Reading a binder's contacts on a bacterial glutaredoxin, one substitution at a time

The target is a glutaredoxin family protein from bacteria, shown here as a chain that may be one domain of a longer protein. Glutaredoxins are small proteins that use active-site cysteines to carry out thiol-disulfide chemistry.

Target sequence: MPEVTVYTTSTCPWCSKLKSFLKEEGISFTEVNVGEDPEAARRMVKLTGQRSVPVTTIDEQIIIGYDPDGIRAALADVEAGES

The site lies around the Cys12-Pro13-Trp14-Cys15 stretch. Pro13, Trp14 and Lys17 sit at the start of a helix, with the loop residues Thr9, Thr11 and Cys12 just before them. Two more loops border the site: one runs from Gln50 to Pro54, and the other includes Gly65, Tyr66 and Asp67, next to the strand residue Ile64. The surface is therefore mixed, with a greasy, aromatic center at Pro13 and Trp14 and positive charges at Lys17 and Arg51.

The binder is a minibinder of 94 residues, built from helices. Every structure and every binding outcome described here is the output of a prediction model, and nothing has been tested at the bench.

Starting binder sequence: DDRREVYNLNFIFDLQFGGIRDNIRILEGRARGNRRFERRIEEKRRELQEVRRRLTREFARARSPREMIRIIRRFIRELTRIELELMEISDELD

The two are predicted to dock like this:
């Protein structure tokens, strides 16, 4: 079962659209608001090399921006590896 | 304090600016070959860069952290407008 995390801020419309997509697809996720959590913000920037939201991680895979196709591909890869 | 708030708002601006730039790249890929959508996206790219230039100019003239807070909050609203317009383009491409 993949671990899905979404890094967001409270004022980000793309982040809201991403969360709606995940909910509609029935994908469980943890939301991390990096506008309210400086340590999480530092971790996200170290992980991605840039200051941007939204960011989605699915286990070790990183999907930058609002990218439903990238998320679907990453989930498919994880499921194929879970035997 | 006001200086901490300027730092926090500037970080939020950077995150939102970066996110818009990321999503412009994604939309450019989706719109490839459709010149009407390509032109609309390019217009938003130009608007995004203009927001950064205007913020830099107004910050250079700001006389207090409180004035900087007012300035950057206004430009965060400008980013949100650009973001919502890009989301309209995204919905039309779906």
């Amino acid at each position: 079962m993949p671990e899905v995390t979404v890094y967001t801020t409270s004022t980000c419309p793309w982040c809201s659209k991403l969360k709606s997509f995940l909910k509609e697809e029935g994908i469980s996720f943890t939301e991390v608001n990096v506008g309210e959590d400086p340590e999480a913000a530092r971790r996200m920037v170290k992980l991605t090399g840039q200051r941007s939201v939204p960011v989605t991680t699915i286990d070790e895979q990183i999907i930058i921006g609002y990218d439903p196709d990238g998320i679907r591909a990453a989930l498919a890869d994880v499921e194929a590896g879970e035997s | 304090d006001d200086r901490r708030e300027v730092y926090n708002l500037n970080f939020i601006f950077d995150l939102q600016f970066g996110g818009i730039r990321d999503n412009i790249r994604i939309l450019e890929g989706r719109a490839r070959g459709n010149r009407r959508f390509e032109r609309r996206i390019e217009e938003k790219r130009r608007e995004l860069q203009e927001v950064r230039r205007r913020l830099t100019r107004e910050f250079a003239r700001a006389r207090s952290p409180r004035e900087m807070i007012r300035i950057i909050r206004r430009f965060i609203r400008e980013l949100t407008r650009i973001e919502l317009e890009l989301m309209e383009i995204s919905d039309e491409l779906d």

Two of its helices face the target. On helix 1, Phe11 packs against the target's Ala41 and Arg51, and Asp14 forms a salt bridge with Arg51. Leu15 packs along Arg51, Ser52 and Val53 and pairs backbone to backbone with Val53. Further along, Asp22 hydrogen-bonds to Gln50 and Ser52, Asn23 reaches Trp14 and the backbone of Tyr66, Ile26 covers Gly65, and Leu27 touches Trp14. On helix 3, Glu83, Leu84, Met87 and Ser90 gather around Pro13 and Trp14, while Asp91 pairs with Lys17. Each variant below is compared with the parent sequence, meaning the best design so far.

The first variant carries p.Ser90Phe, near the end of helix 3. Think of it as a neutral edit for predicted binding, so the parent sequence stays as it is. The binder's Ser90 is small and rests on the target's Trp14. Phe90 still does so and also reaches Lys17 and Tyr66, but the binder's Leu27 lets go of Trp14. The added aromatic surface may be offset by that loss.

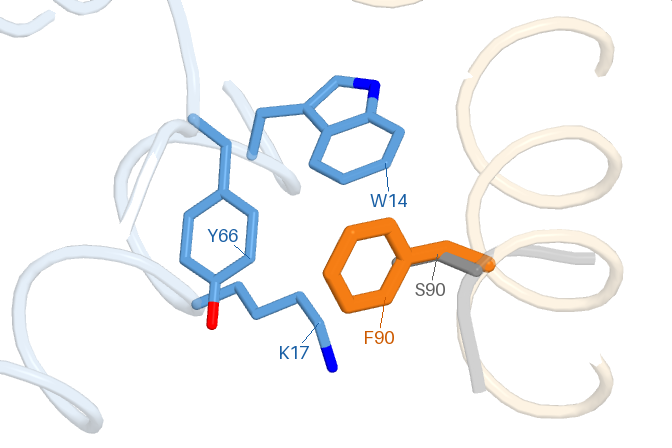
p.Ser90Phe, with the old side chain in gray, the new one in orange and the target's Trp14, Lys17 and Tyr66 in blue. The close-ups each come from a single predicted structure, whose polar contacts are dashed; some don't hold up in repeat predictions, and the text doesn't count them.

Next comes p.Glu83Pro, in the middle of helix 3. Versus the parent sequence, this variant is predicted to bind worse, and it is set aside. Both Glu83 and Pro83 pack on the target's Pro13 and Trp14. Elsewhere, the binder's Gln16 gains hydrogen bonds to Thr9 and Thr11 and Asn23 gains packing on Gly65, while Asp22 loses its bond to Gln50 and Ser90 its hold on Trp14. Proline fits poorly inside a helix, so a disturbed helix 3 is a likely reason.

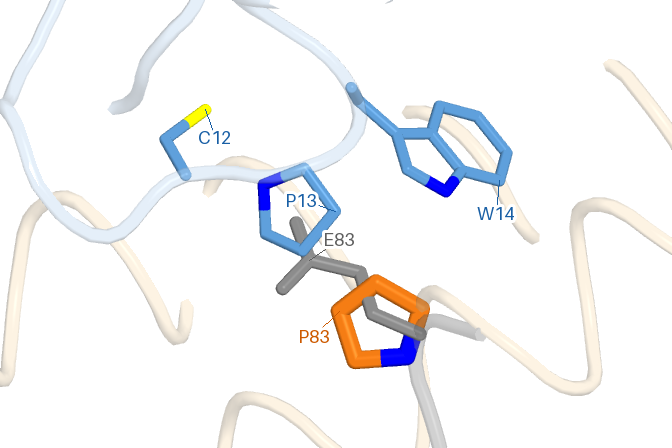
p.Glu83Pro, shown with the target's Cys12, Pro13 and Trp14.

The third variant is p.Met87Ile, one helical turn further along from position 83. In this variant, the bond with the target is predicted to be stronger than in the parent sequence, so Ile87 is carried forward. The contacts hardly tell the two apart: Met87 packs on the target's Pro13, Trp14 and Lys17, and so does Ile87. Both side chains are greasy, as this patch seems to want. The shorter, branched isoleucine may simply fit better, though the contact record does not show it.

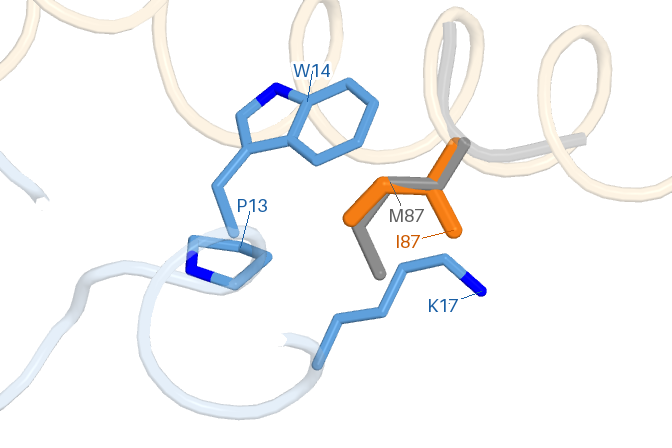
p.Met87Ile, shown with the target's Pro13, Trp14 and Lys17.

With Ile87 in place, attention moves to helix 1 and p.Asn23Ile. What this substitution produces, where the target is concerned, is much weaker predicted binding, and the parent keeps Asn23. Asn23 packs on the target's Trp14 and hydrogen-bonds to the backbone of Tyr66. Ile23 packs on Trp14, Gly65 and Tyr66 but cannot make that hydrogen bond. The binder's Leu27 also loses Trp14, although the backbone of Glu83 gains a hydrogen bond to it. The likely cost is the missing polar contact, which extra greasy packing does not repay.

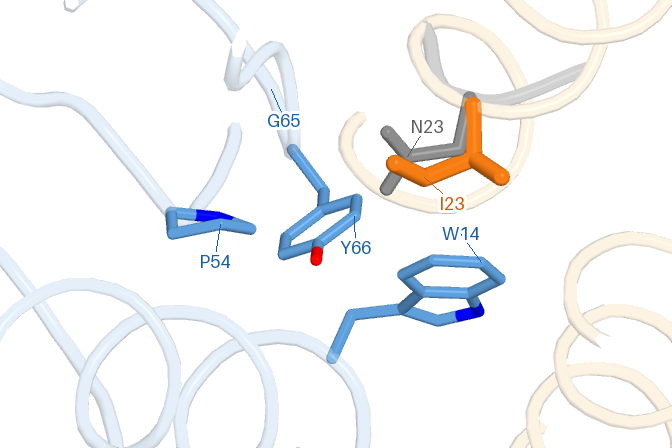
p.Asn23Ile, shown with the target's Trp14, Pro54, Gly65 and Tyr66.

The same position is then given a large aromatic side chain, p.Asn23Trp. Predicted binding of this binder to the target drops sharply, and Asn23 stays. Trp23 still packs on the target's Trp14, but the hydrogen bond to the backbone of Tyr66 is gone. Around it, the binder's Asp22 loses Gln50 and Ile64, and Ile26 comes away from Gly65. New contacts from Ile76 and Thr80 to Thr11 do not make up for this. Besides the lost hydrogen bond, the sheer bulk of tryptophan may push its neighbors out of place.

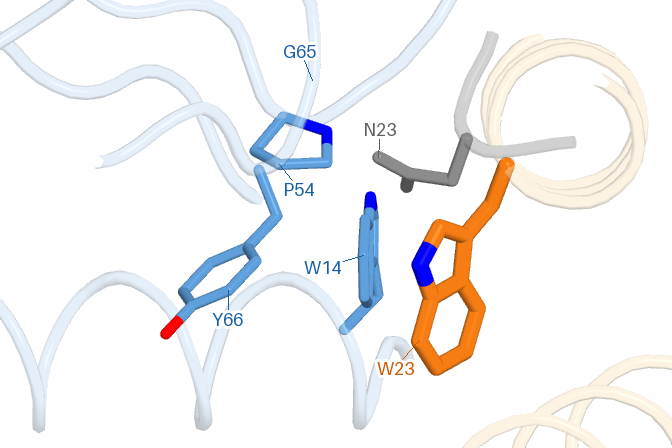
p.Asn23Trp, shown with the target's Trp14, Pro54, Gly65 and Tyr66.

Earlier on helix 1 sits Asp14, changed here in p.Asp14Gln. Once the substitution is introduced, the binder is predicted to be neither a tighter nor a weaker one, and the parent sequence is unchanged. Asp14 packs on the target's Arg51 and forms a salt bridge with it. Gln14 has no charge, but it still hydrogen-bonds to Arg51. One polar contact replaces another, which may be why little changes.

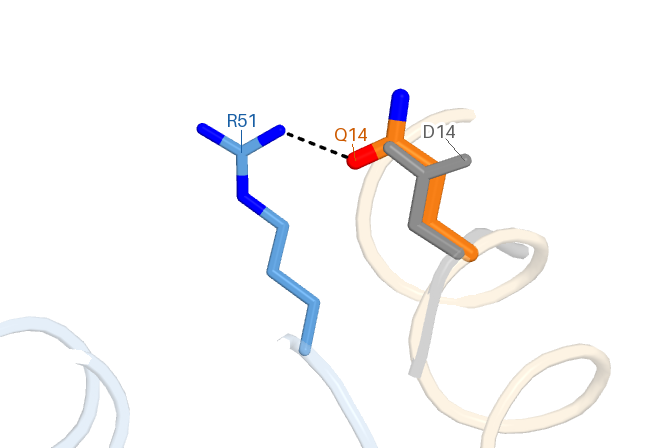
p.Asp14Gln, shown with the target's Arg51.

The next variant, p.Ile20Ala, also falls on helix 1. Think of it as a predicted upgrade to binding; Ala20 joins Ile87 in the parent sequence. Yet neither Ile20 nor Ala20 has a steady contact with the target, so the interface offers no explanation. Any benefit is presumably indirect, through the binder itself, and the contacts cannot say how.

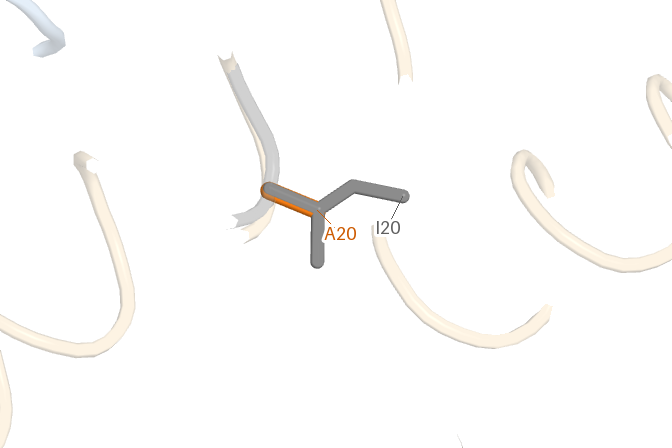
p.Ile20Ala, with no target residue close enough to be drawn.

The substitution p.Ser90Phe now returns, this time in a parent that carries Ile87 and Ala20. Versus that parent, it is predicted to bind about equally well, and Ser90 is retained. Phe90 again extends from the target's Trp14 to Lys17 and Tyr66, and now touches Pro68 too. The binder's Gln16 and Ile76 pick up contacts with Thr11, while Asp22 loses its hydrogen bond to Gln50. As before, a larger aromatic surface at this position brings more contacts without a predicted gain.

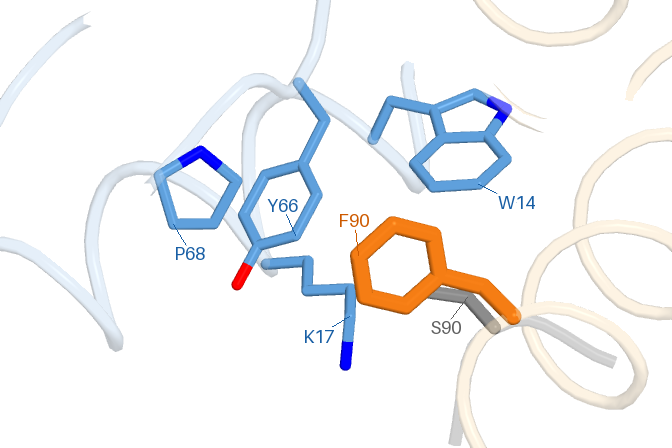
p.Ser90Phe in the updated parent, shown with the target's Trp14, Lys17, Tyr66 and Pro68.

Position 83 is tried again with p.Glu83Phe. In this variant, the bond with the target is predicted to be much weaker than in the parent sequence, which keeps Glu83. Phe83 packs on the target's Pro13 and Trp14, as Glu83 does, and adds Cys12. The binder's Gln16 also gains a hydrogen bond to Thr9. Nothing in the contact list is lost, so it does not explain the size of the drop. One possibility is that a bulky, greasy ring sits badly where a charged, flexible side chain was.

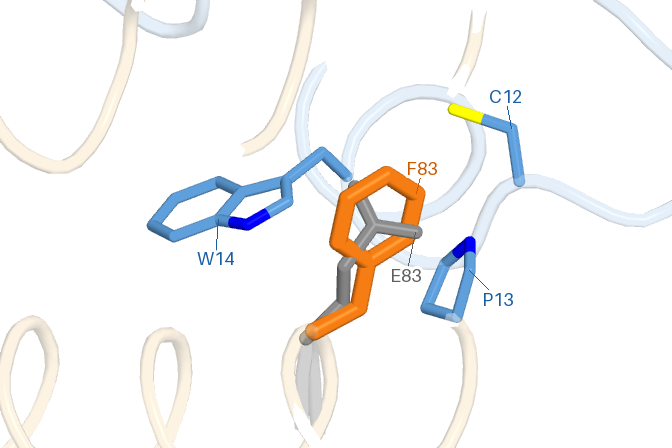
p.Glu83Phe, shown with the target's Cys12, Pro13 and Trp14.

One turn earlier on helix 3 is Thr80, replaced in p.Thr80Asn. What this substitution produces, where the target is concerned, is essentially unaltered predicted binding, and Thr80 remains. Thr80 packs on the target's Pro13. Asn80 does the same and adds a hydrogen bond to the backbone of Thr11, while the binder's Gln16 gains contacts with Thr9 and Cys12. These extra polar contacts, perhaps at the edge of the site, seem to be worth little.

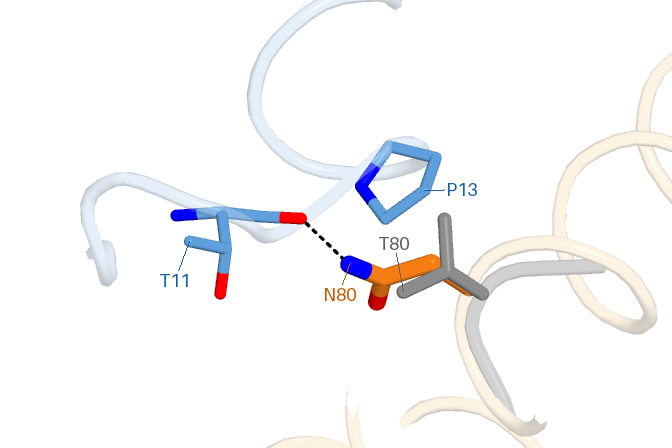
p.Thr80Asn, shown with the target's Thr11 and Pro13.

Asp14 is revisited with a reversal of charge, p.Asp14Arg. Predicted binding of this binder to the target stays about level, so Asp14 is kept. The salt bridge between Asp14 and the target's Arg51 disappears, and Arg14 only grazes that residue. The binder's Phe11 also loses Arg51, and Asp22 loses Gln50, while Gln16 and Ile76 gain contacts around Thr11 and Cys12. Two like charges should not attract, so the steady result suggests that the original salt bridge contributes little overall.

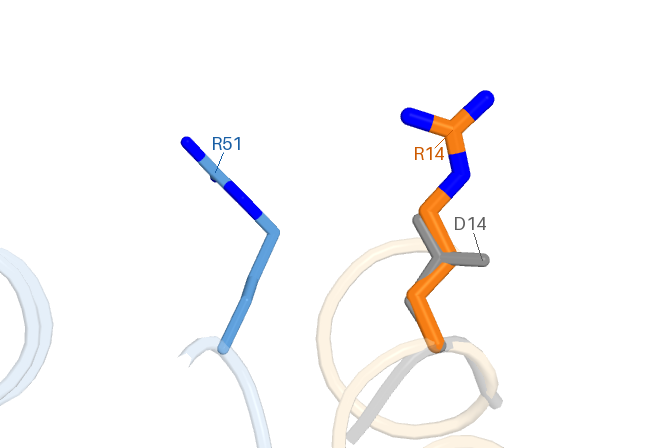
p.Asp14Arg, shown with the target's Arg51.

A gentler change at position 83 follows, p.Glu83Gln. Once it is introduced, the binder is predicted to be neither clearly tighter nor clearly weaker, and the parent sequence stands. Gln83 keeps the packing on the target's Pro13 and Trp14 and adds a hydrogen bond to Trp14. The binder's Gln16 gains one to the backbone of Thr11. Glutamine matches glutamate in size and remains polar, so the negative charge itself is probably not essential here.

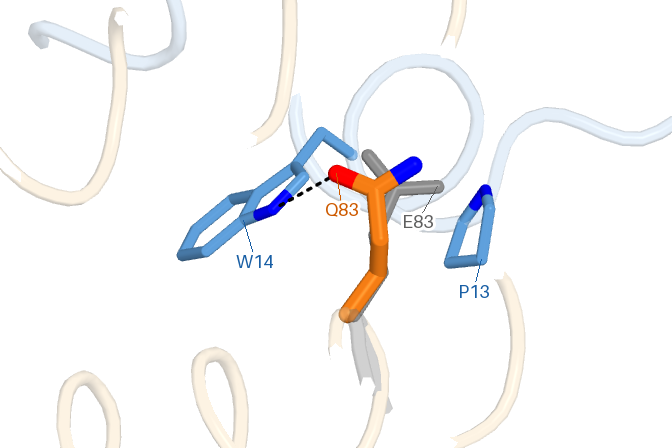
p.Glu83Gln, shown with the target's Pro13 and Trp14.

On helix 1, p.Ile26Val trims a greasy side chain slightly. Think of it as a predicted downgrade to binding; Ile26 stays. Ile26 packs on the target's Gly65, whereas Val26 makes only light contact with Ile64 and Tyr66. The binder's Asn23 takes up some packing on Gly65, but not enough to compensate. Valine is smaller, so it probably fills this spot less well.

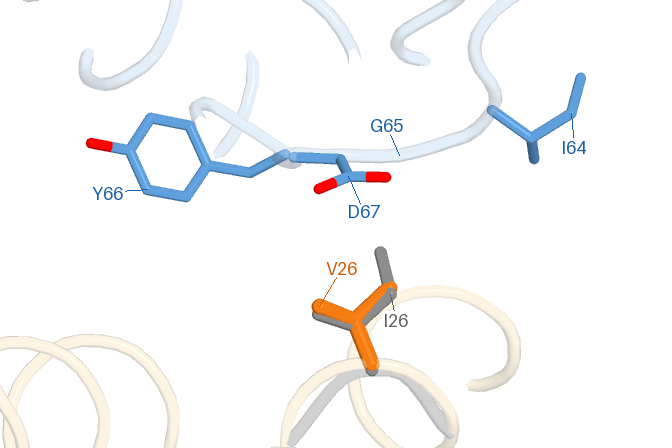
p.Ile26Val, shown with the target's Ile64, Gly65, Tyr66 and Asp67.

The same side chain is cut back further in p.Ile26Ala. Versus the parent sequence, this variant is predicted to bind much worse, and Ile26 is kept again. Ala26 has no steady contact with the target. Losses spread along helix 1: Phe11 and Asp14 both let go of Arg51, and Asp22 loses Gln50. Ile76 and Thr80 gain contacts with Thr11. The small alanine likely leaves the surface near Gly65 uncovered.

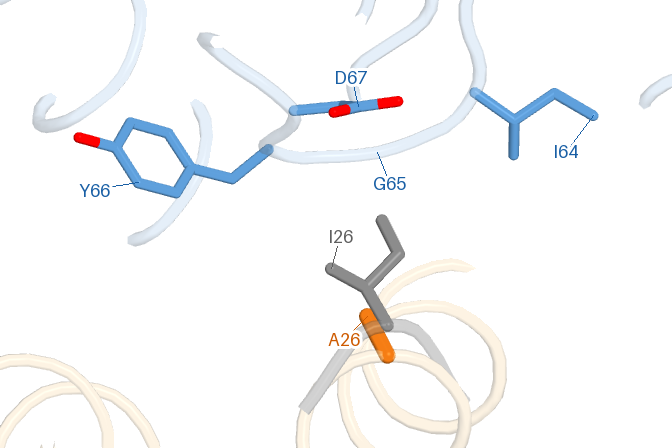
p.Ile26Ala, shown with the target's Ile64, Gly65, Tyr66 and Asp67.

Position 23 then receives another greasy residue, p.Asn23Leu. In this variant, the bond with the target is predicted to be much weaker than in the parent sequence, and Asn23 remains. Leu23 still packs on the target's Trp14 but loses the hydrogen bond to the backbone of Tyr66. The binder's Ile26 leaves Gly65 and Leu27 leaves Trp14, while Gln16 gains contacts with Thr9, Thr11 and Cys12. Leucine is close to asparagine in size, which again points to lost polarity as the likely problem.

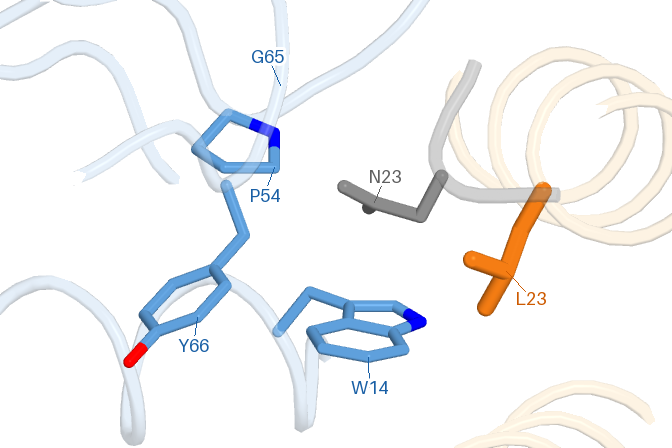
p.Asn23Leu, shown with the target's Trp14, Pro54, Gly65 and Tyr66.

Helix 3 supplies the next variant, p.Ile76Leu. What it produces, where the target is concerned, is predicted binding that is practically unaltered, so Ile76 stays. Ile76 only brushes the target's Thr11, and Leu76 has no steady contact at all. One greasy side chain replaces another of equal size, and there was little contact to lose.

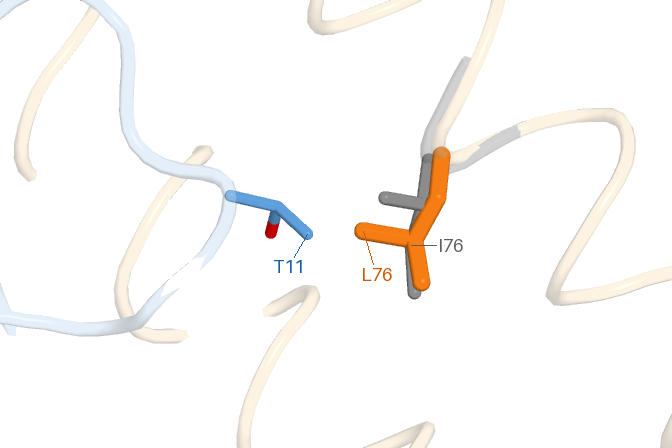
p.Ile76Leu, shown with the target's Thr11.

On helix 1, p.Gln16Glu swaps a neutral polar side chain for a charged one. Predicted binding of this binder to the target stays about level, and Gln16 is retained. Gln16 hydrogen-bonds to the target's Thr11. Glu16 bonds to both Thr9 and Thr11 and packs on Thr11 and Cys12. The longer list of contacts brings no predicted gain, and the contacts alone do not say why.

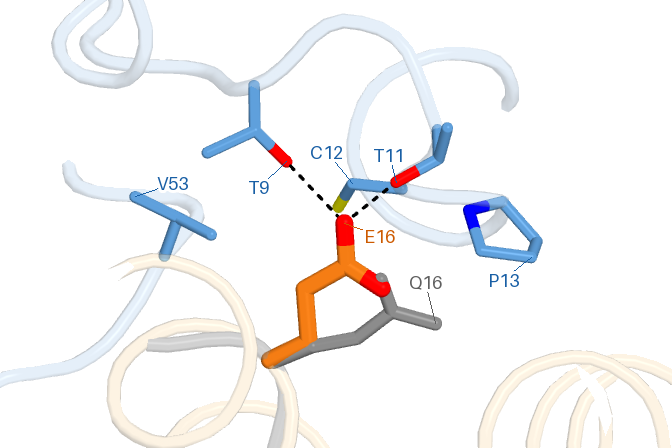
p.Gln16Glu, shown with the target's Thr9, Thr11, Cys12, Pro13 and Val53.

The last variant is p.Leu15Met, also on helix 1. Once it is introduced, the binder is predicted to be neither a noticeably tighter nor a noticeably weaker one, and Leu15 remains. Met15 keeps the packing on the target's Arg51, Ser52 and Val53, keeps the backbone pairing with Val53, and reaches Met44 as well. Both side chains are greasy and similar in size, so a similar result is reasonable.

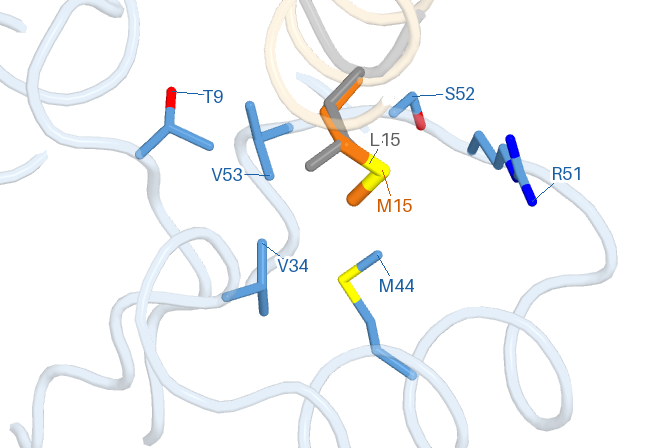
p.Leu15Met, shown with the target's Thr9, Val34, Met44, Arg51, Ser52 and Val53.

The overall best design is therefore the starting binder with p.Ile20Ala/p.Met87Ile, and it is predicted to bind better than the start. The model is confident in this interface, which keeps the main contacts of the starting design. The binder's Gln16 now also bonds to Thr11, Thr80 rests on Pro13, and Leu86 touches Trp14.

Final binder sequence: DDRREVYNLNFIFDLQFGGARDNIRILEGRARGNRRFERRIEEKRRELQEVRRRLTREFARARSPREMIRIIRRFIRELTRIELELIEISDELD

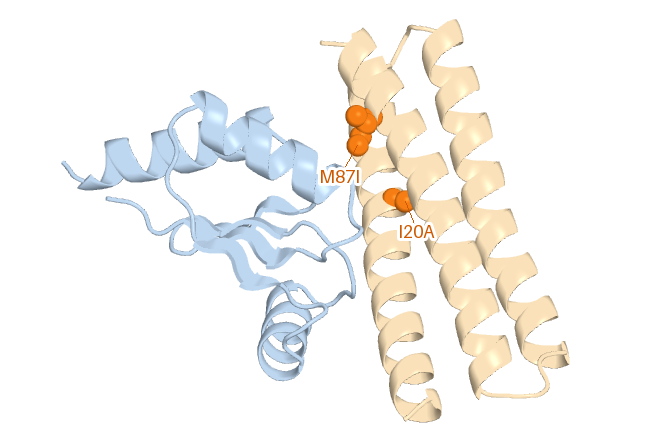
The whole final complex, with the target in pale blue, the binder in pale orange and the side chains that differ from the start, Ala20 and Ile87, as orange spheres.

Taken together, the predictions favor a binder that lays two helices across the target's Pro13 and Trp14 and reaches out to the loops on either side. Position 23 of the binder is the most demanding one tested. It favors asparagine, which can touch Trp14 and hydrogen-bond to the backbone of Tyr66; isoleucine, leucine and tryptophan all lose that bond and are all predicted to do much worse. Position 26 wants a greasy side chain as large as isoleucine against Gly65, since predicted binding falls with valine and falls further with alanine.

Position 87 wants a greasy side chain over Pro13, Trp14 and Lys17, with isoleucine favored over methionine. Position 83 favors a polar side chain of glutamate's size, with or without the charge; proline and phenylalanine are best avoided there. Position 15 accepts either leucine or methionine against the loop at Val53.

Other positions look forgiving. At position 14, the salt bridge to Arg51 appears dispensable, and the single changes tried at 16, 76 and 80 matter little. Phenylalanine at 90 gains contacts but no predicted strength in either parent, a reminder that a longer contact list is not the same as tighter binding. Finally, alanine at position 20 is favored without touching the target, so residues away from the interface deserve testing too, even when the reason stays unknown.